Side-chain changes in an antibody Fv against Granulicatella acylphosphatase

The binder covers a patch of Granulicatella acylphosphatase made of a helix face, neighbouring loops and the strand near the C terminus, where aromatic side chains sit among glutamines and arginines. All structures and binding effects described here come from computation, and none has been measured in the laboratory.

Target: MITRQIRVWGRVQGVGFRFFTQQLAIQLEITGTVQNKMDGSVLAVAQGEPNAVNRFIERVKASTSPYGRVDRYEECSLMDAPLFTKFEII

Starting Fv: VH: EVQLLESGGGVVQPGGSLRLSCAASGFTLSKSIMNWVRQAPGRGLEWVSAIIQSEDDTYYADSVKGRFTISRDNSKNTLYLQMNSLRAEDTAVYYCAKKDYEGKSGGLGQLRAYWGQGTLVTVSS VL: DIVMTQSPLSLPVTPGEPASISCRSSQSLLHLDVLDYLDWYLQKPGQSPQLLIYLASKRESGVPDRFSGSGSGTDFTLKISRVEAEDVGVYYCMQIKQLPKTFGQGTRLEIK

Modelled complex:
Amino acid sequence: MITRQIRVWGRVQGVGFRFFTQQLAIQLEITGTVQNKMDGSVLAVAQGEPNAVNRFIERVKASTSPYGRVDRYEECSLMDAPLFTKFEII
Amino acid sequence: EVQLLESGGGVVQPGGSLRLSCAASGFTLSKSIMNWVRQAPGRGLEWVSAIIQSEDDTYYADSVKGRFTISRDNSKNTLYLQMNSLRAEDTAVYYCAKKDYEGKSGGLGQLRAYWGQGTLVTVSS
Amino acid sequence: DIVMTQSPLSLPVTPGEPASISCRSSQSLLHLDVLDYLDWYLQKPGQSPQLLIYLASKRESGVPDRFSGSGSGTDFTLKISRVEAEDVGVYYCMQIKQLPKTFGQGTRLEIK
């Protein structure tokens, strides 16, 4: 079980990005969170089976919303993440 | 509660112009993806146009490109469709529509769709 | 453009019977091998369209569980396990994978 974080910039707020990201996470059996940030970015934290988490991260880079566009991203692994039991929009 | 009310339909000659309005209440229009969808009498649904994040973020069906302009006035919470160079095949009921991608606290997103009642545009000689 | 093809176009049903409507897309609606970007709508007589199913299989809030969506990629099905009189209307599938968004031709469900 691993935890990774990704922050995306672009046309990512107001396009259902958090909703579609949650639907993706549910389908891939990923737990964690997704939230809008004040600078217009979206931040996602994904926890689960390594291949599923990596697949989730790659899909987020390609935009989870059919209305969105990811122009830039930053990603990292989280070594001391808490246990998540569901994937929440916060 | 979310409500969408279209107006501005009517009868117009080919080559004429109309502006449709969609008065929105119960949500902030500037933060929503908004769509126009039309339905010719006795026919199916056809997507016409969308506005996404900003006034420059607009999209059109090929059948209306260059003739129709979607816009919104955030101070009036109103969506518009400016229709120019109207043709007989533009005759339809025009709906404004949106989906809410709800990110409520407590974590689980929900999707709801909202449509107005429609406004009839008839293009006839 | 993604072409959406429905069958049948007309569907007379006796109340209490099941009903099934097929929708085929000219291109895969599966986004990045995970999510199918397919909606189902019902337009009851004299009313605006209403959403029934999103992402191929998920019911909108308040939609009865007799409605179910299935399929993936290019082939999708809407099923009604027991048709009721209030289910009369025209059913549309719609793809949201790319612009322009496109609808199927519609399936008119009628009571025999």

Binder residues are marked HC (heavy chain) or LC (light chain), and unmarked residues belong to the target. Numbering is sequential along each chain and follows no antibody scheme. Each round modifies the running best, initially the starting Fv.

Round 1 changes HC Q to H at position 53, Y to R at 101 and L to F at 111; predicted binding is greatly diminished. Originally HC Q53 rests on R11 and hydrogen-bonds to the Q13 backbone, HC Y101 lies against G16, F19 and F20, and HC L111 touches F19. The variant cannot be placed reliably, so the cause is uncertain, though arginine seems ill suited to that nonpolar patch.

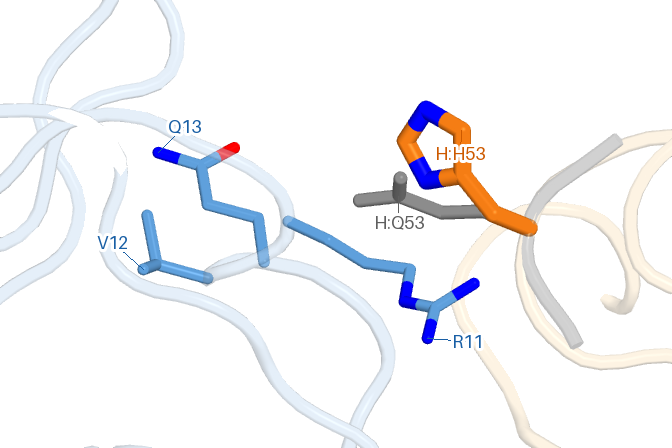
HC Q to H at position 53, with the old side chain gray, the new one orange, and target R11, V12 and Q13 blue. In every panel, a dashed line is a polar contact in that particular model; the description keeps to bonds found in a majority of the models.

With LC V to D at position 34 installed in round 2, the binder is predicted to be about equivalent. The valine touches L24 and Q27, whereas the aspartate forms salt bridges with R7 and K37 in a different pose. The tie therefore says little about aspartate at the original site.

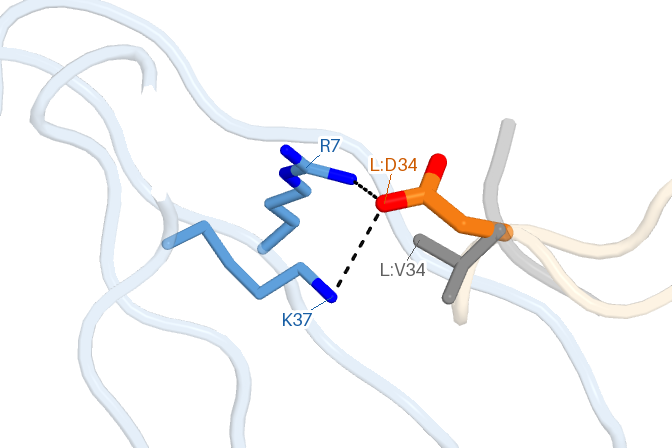
LC V to D at position 34 beside R7 and K37, with the old binder laid onto the new pose.

Carrying HC Q to E at position 53 and Y to S at 101, the round 3 binder is expected to attach far less firmly. Again no dependable pose emerges. Serine is too small to cover F19 and F20, and glutamate lacks the amide that can donate a hydrogen bond to Q13; either could contribute.

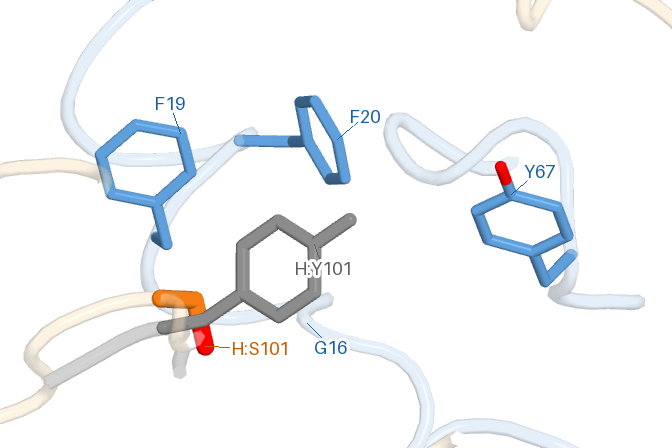
HC Y to S at position 101, with G16, F19, F20 and Y67.

Round 4 pairs HC G to R at position 107 with LC D to N at 33, and the predicted result is essentially unaffected binding. HC R107 keeps the glycine's backbone hydrogen bond to Q22 but loses the one to I89. Neutral LC N33 gives up the salt bridge with R59, and HC I52 shifts from Y67 to R11. Neither lost bond appears essential.

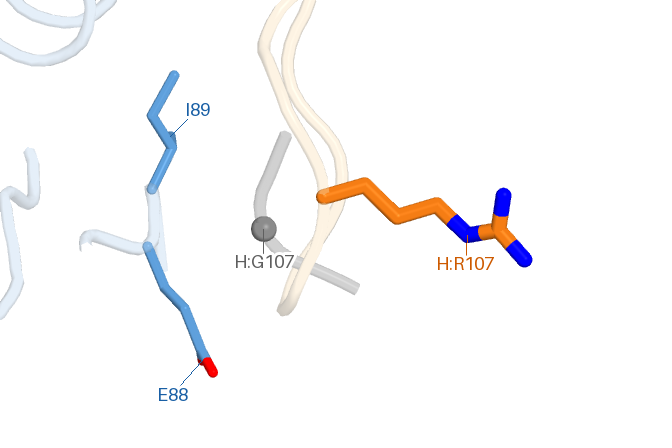
HC G to R at position 107, with E88 and I89.

With HC Q to T at position 53, D to W at 57 and G to T at 109, the round 5 binder is about unchanged in modelled binding. HC T53 loses hold of R11 and Q13, HC W57 rests on R11 without the former salt bridge, and HC T109 trades a backbone bond to Q22 for contact with F19. New packing of HC I52 on V15 and LC I96 on F20 may offset the polar losses. This tolerance at HC 53 points toward HC 101 in rounds 1 and 3, without proving it responsible.

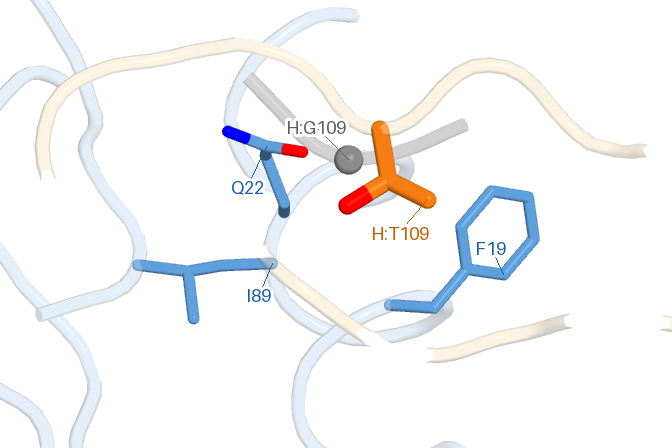
HC G to T at position 109, with F19, Q22 and I89.

In round 6, HC G to E at position 106, G to A at 107 and L to P at 111 make a binder predicted to roughly equal the running best. HC E106 finds no lasting partner, and HC A107 loses the backbone bonds to Q22 and I89. HC P111 still covers F19, while LC L55 and LC I96 gain contact with F19 and F20 respectively, perhaps in compensation.

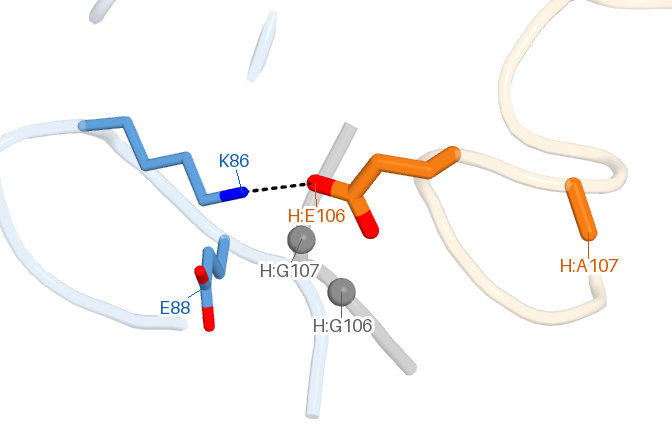
HC G to E at position 106 and G to A at 107 near K86 and E88, with the old binder laid onto the new pose.

Round 7 changes HC I to V at position 52, G to R at 106 and G to Y at 107; computed binding is diminished. The shorter HC V52 only grazes Y67, HC R106 makes no stable contact, and HC Y107 leans on K86 in place of bonding to Q22 and I89. Round 6 tolerates losing those bonds, so the added bulk or the weaker Y67 packing may matter more.

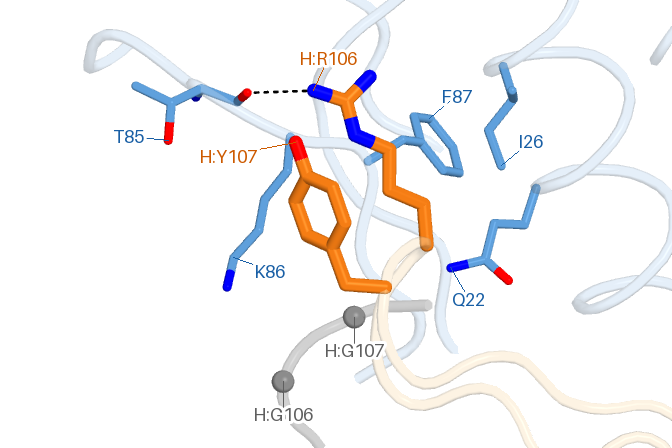
HC G to R at position 106 and G to Y at 107 near Q22, K86 and F87, with the old binder laid onto the new pose.

With LC D to Y at position 33, V to P at 34 and L to H at 55 installed in round 8, the binder is predicted to be far inferior. The original residues meet R59, L24 and Q27, and Q23, respectively, but the variant has no trustworthy pose. Proline may distort the first LC loop, or histidine may fit poorly against the helix.

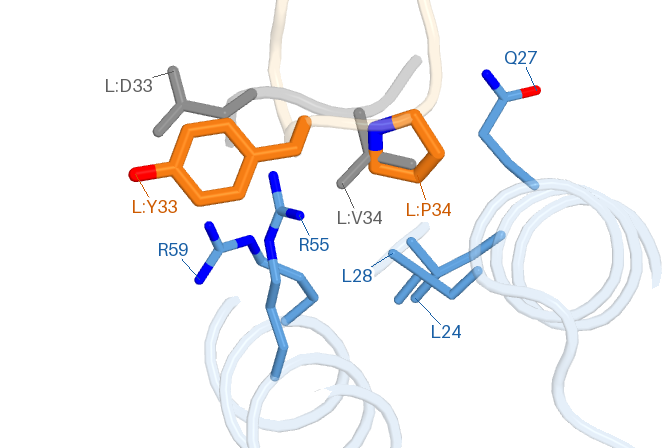
LC D to Y at position 33 and V to P at 34 near L24, Q27 and R59, with the variant laid onto the earlier pose.

Carrying HC L to T at position 108 and G to S at 109, the round 9 binder is expected to attach about as firmly. HC 108 merely brushes Q22 and I26 in either form. HC S109 keeps the backbone bond to Q22 and adds a side-chain bond to it, plus contact with F19, for no evident gain.

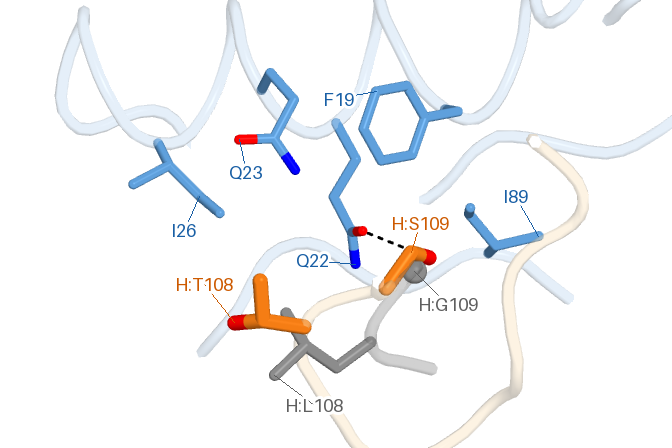
HC L to T at position 108 and G to S at 109, with F19, Q22 and I26.

Round 10 changes LC Y to L at position 37, and the predicted result is improved binding. The tyrosine touches F20 and P66 and hydrogen-bonds to the T64 backbone; the leucine keeps only P66. LC H31 moves its hydrogen bond from the S63 backbone to that of T64 and gains packing on P66, while LC L32 takes over L24 from LC V34 and LC L35. The smaller side chain seems to let this loop settle more favorably, and the variant becomes the running best.

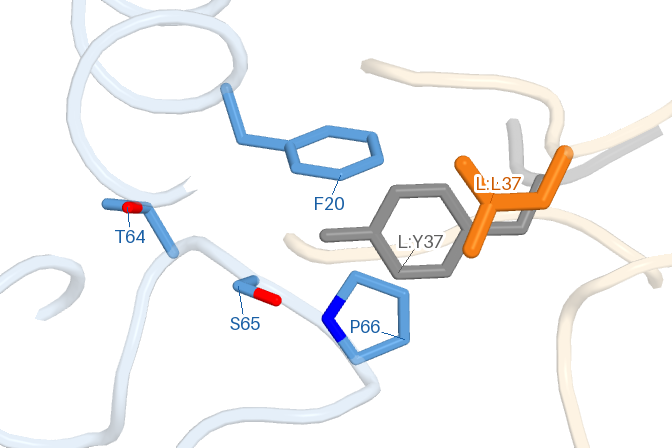
LC Y to L at position 37, with F20, T64, S65 and P66.

With HC Y to F at position 101, HC G to D at 106 and LC L to F at 99, the round 11 binder improves on the running best in modelled binding. HC F101 retains G16, F19 and F20, so the hydroxyl appears dispensable. LC F99 packs on Y67, where the leucine has no steady contact. HC D106 loses a backbone bond to I89 and sits loosely by K86 and E88, though later models show a salt bridge with K86. Contacts of HC E102 with R18 and LC I96 with Y67 lapse. The new aromatic pairing is a plausible but unisolated source of the gain, and all three changes carry forward.

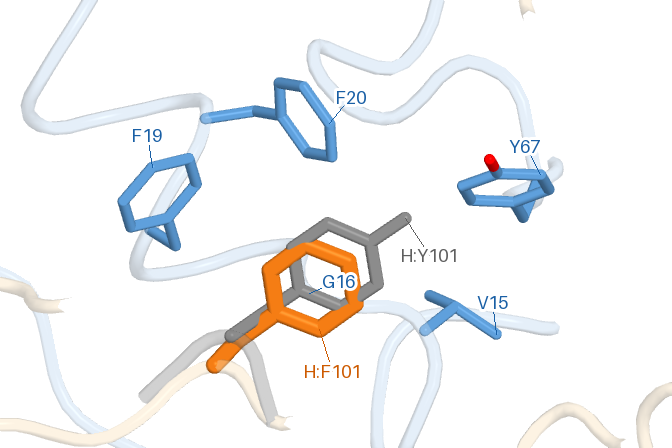
HC Y to F at position 101, with G16, F19, F20 and Y67.

In round 12, LC I to T at position 96 and K to L at 101 make a binder predicted to be better than the running best. LC T96 forms a backbone hydrogen bond to Y67, which the isoleucine only skims in the preceding model. LC L101 gives up the lysine's packing on Y67, and LC K58 leaves Q23. These contacts do not clearly explain the gain, although shedding a positive charge may suit an arginine-bearing surface. Both changes carry forward.

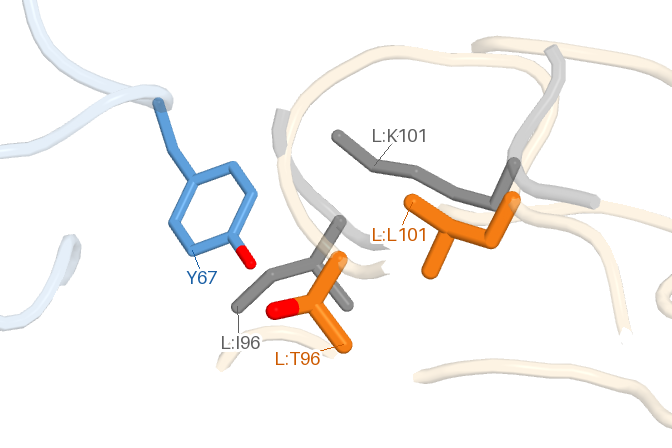
LC I to T at position 96 and K to L at 101, with Y67.

Round 13 changes LC L to F at position 55; predicted binding is greatly diminished. The ring keeps the leucine's contacts with F19 and Q23 and adds F20. However, HC K104 loses its bond to the I89 backbone, and HC D106 parts from K86 and E88. The extra bulk probably shifts the binder on the helix, at a cost to the third HC loop.

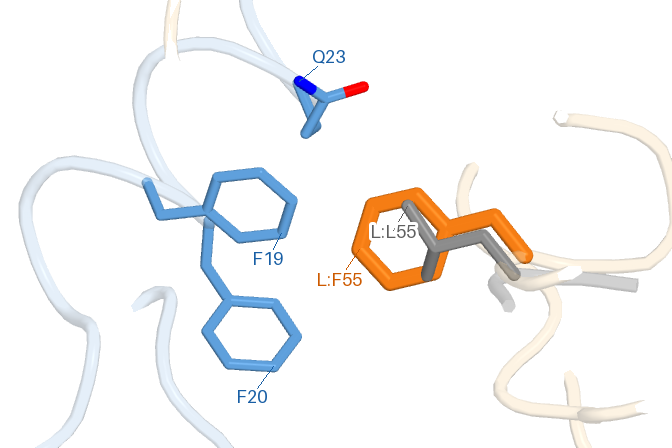
LC L to F at position 55, with F19, F20 and Q23.

With HC D to L at position 57, HC Y to F at 59 and LC L to V at 32 installed in round 14, the binder is predicted to be about equivalent. The HC changes remove a salt bridge and a hydrogen bond to R11, although HC L57 still rests on it. LC V32 loses L24 and T64 but keeps R59 and adds a backbone bond to it, while LC H31 gains S63 and S65. As in round 5, charge pairing with R11 looks optional.

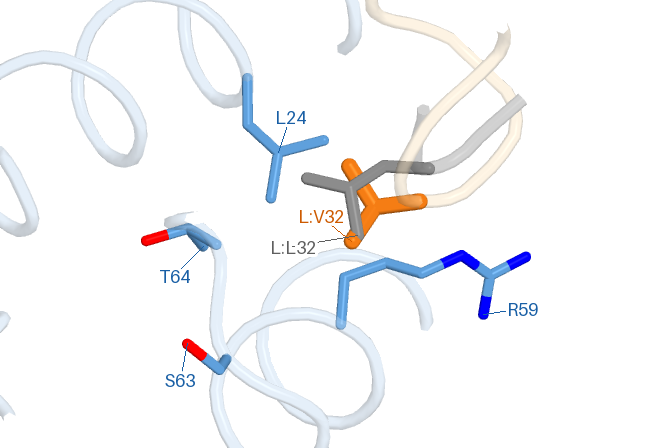
LC L to V at position 32, with L24, R59, S63 and T64.

Carrying HC Y to K at position 59, F to L at 101 and G to S at 109, the round 15 binder is expected to attach less firmly. HC K59 loses the bond to R11, and HC L101 touches G16 and F19 but no longer F20. HC S109 adds bonds to Q22 and Q23, while HC K104 and HC D106 release I89 and K86. Serine at HC 109 and loss of the R11 bond are tolerated in other rounds, which casts suspicion on the missing ring or on lysine's charge near R11.

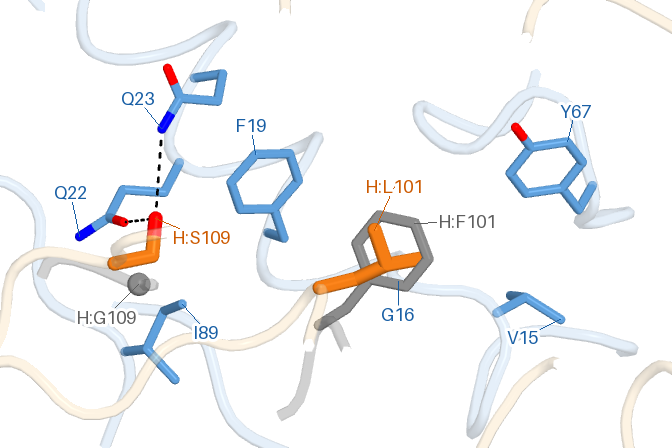
HC F to L at position 101 and G to S at 109, with G16, F19, Q22 and Q23.

Round 16 pairs LC L to V at position 55 with LC F to D at 99, and the predicted result is much poorer binding. LC V55 falls short of F19 and Q23, LC D99 abandons Y67, and LC T96 loses its bond to Y67. Two packing sites are vacated together, so their shares cannot be separated.

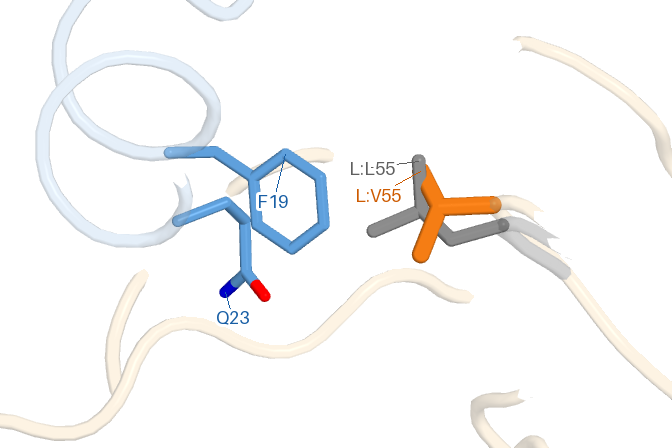
LC L to V at position 55, with F19 and Q23.

The overall best is the round 12 design, which is predicted to bind far better than the start and has a confidently modelled interface. It carries HC F101 and D106, with LC L37, T96, F99 and L101.

Final Fv: VH: EVQLLESGGGVVQPGGSLRLSCAASGFTLSKSIMNWVRQAPGRGLEWVSAIIQSEDDTYYADSVKGRFTISRDNSKNTLYLQMNSLRAEDTAVYYCAKKDFEGKSDGLGQLRAYWGQGTLVTVSS VL: DIVMTQSPLSLPVTPGEPASISCRSSQSLLHLDVLDLLDWYLQKPGQSPQLLIYLASKRESGVPDRFSGSGSGTDFTLKISRVEAEDVGVYYCMQTKQFPLTFGQGTRLEIK

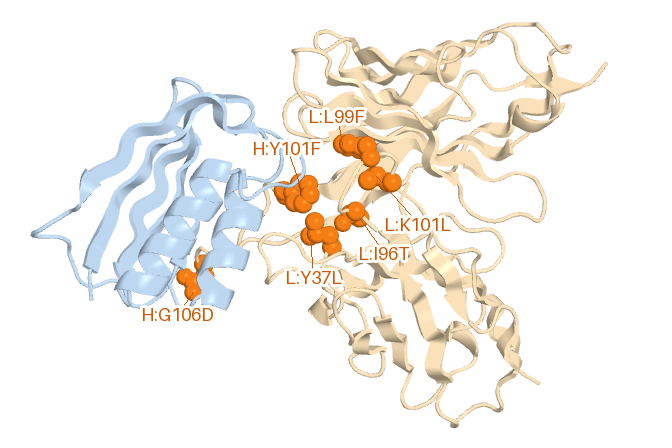
The final complex, with the target pale blue, the binder pale orange and the side chains that differ from the start as orange spheres.

The predictions favor well-fitted nonpolar packing around F19, F20, P66 and Y67. That means an aromatic ring at HC 101 over G16, F19 and F20, leucine at LC 55 against F19 and Q23, and leucine in preference to tyrosine at LC 37 beside P66. Around Y67 they favor keeping HC I33 and I52 and adding phenylalanine at LC 99, with threonine at LC 96 and leucine at LC 101. The additions are supported only in combination, as is aspartate at HC 106 near K86. The salt bridges to R11 and R59 appear replaceable, and extra hydrogen bonds to Q22 bring no evident benefit. The predictions most clearly disfavor phenylalanine at LC 55. Less certainly, they argue against other departures from leucine there, non-aromatic residues at HC 101, aspartate at LC 99, and bulky side chains at both HC 106 and 107.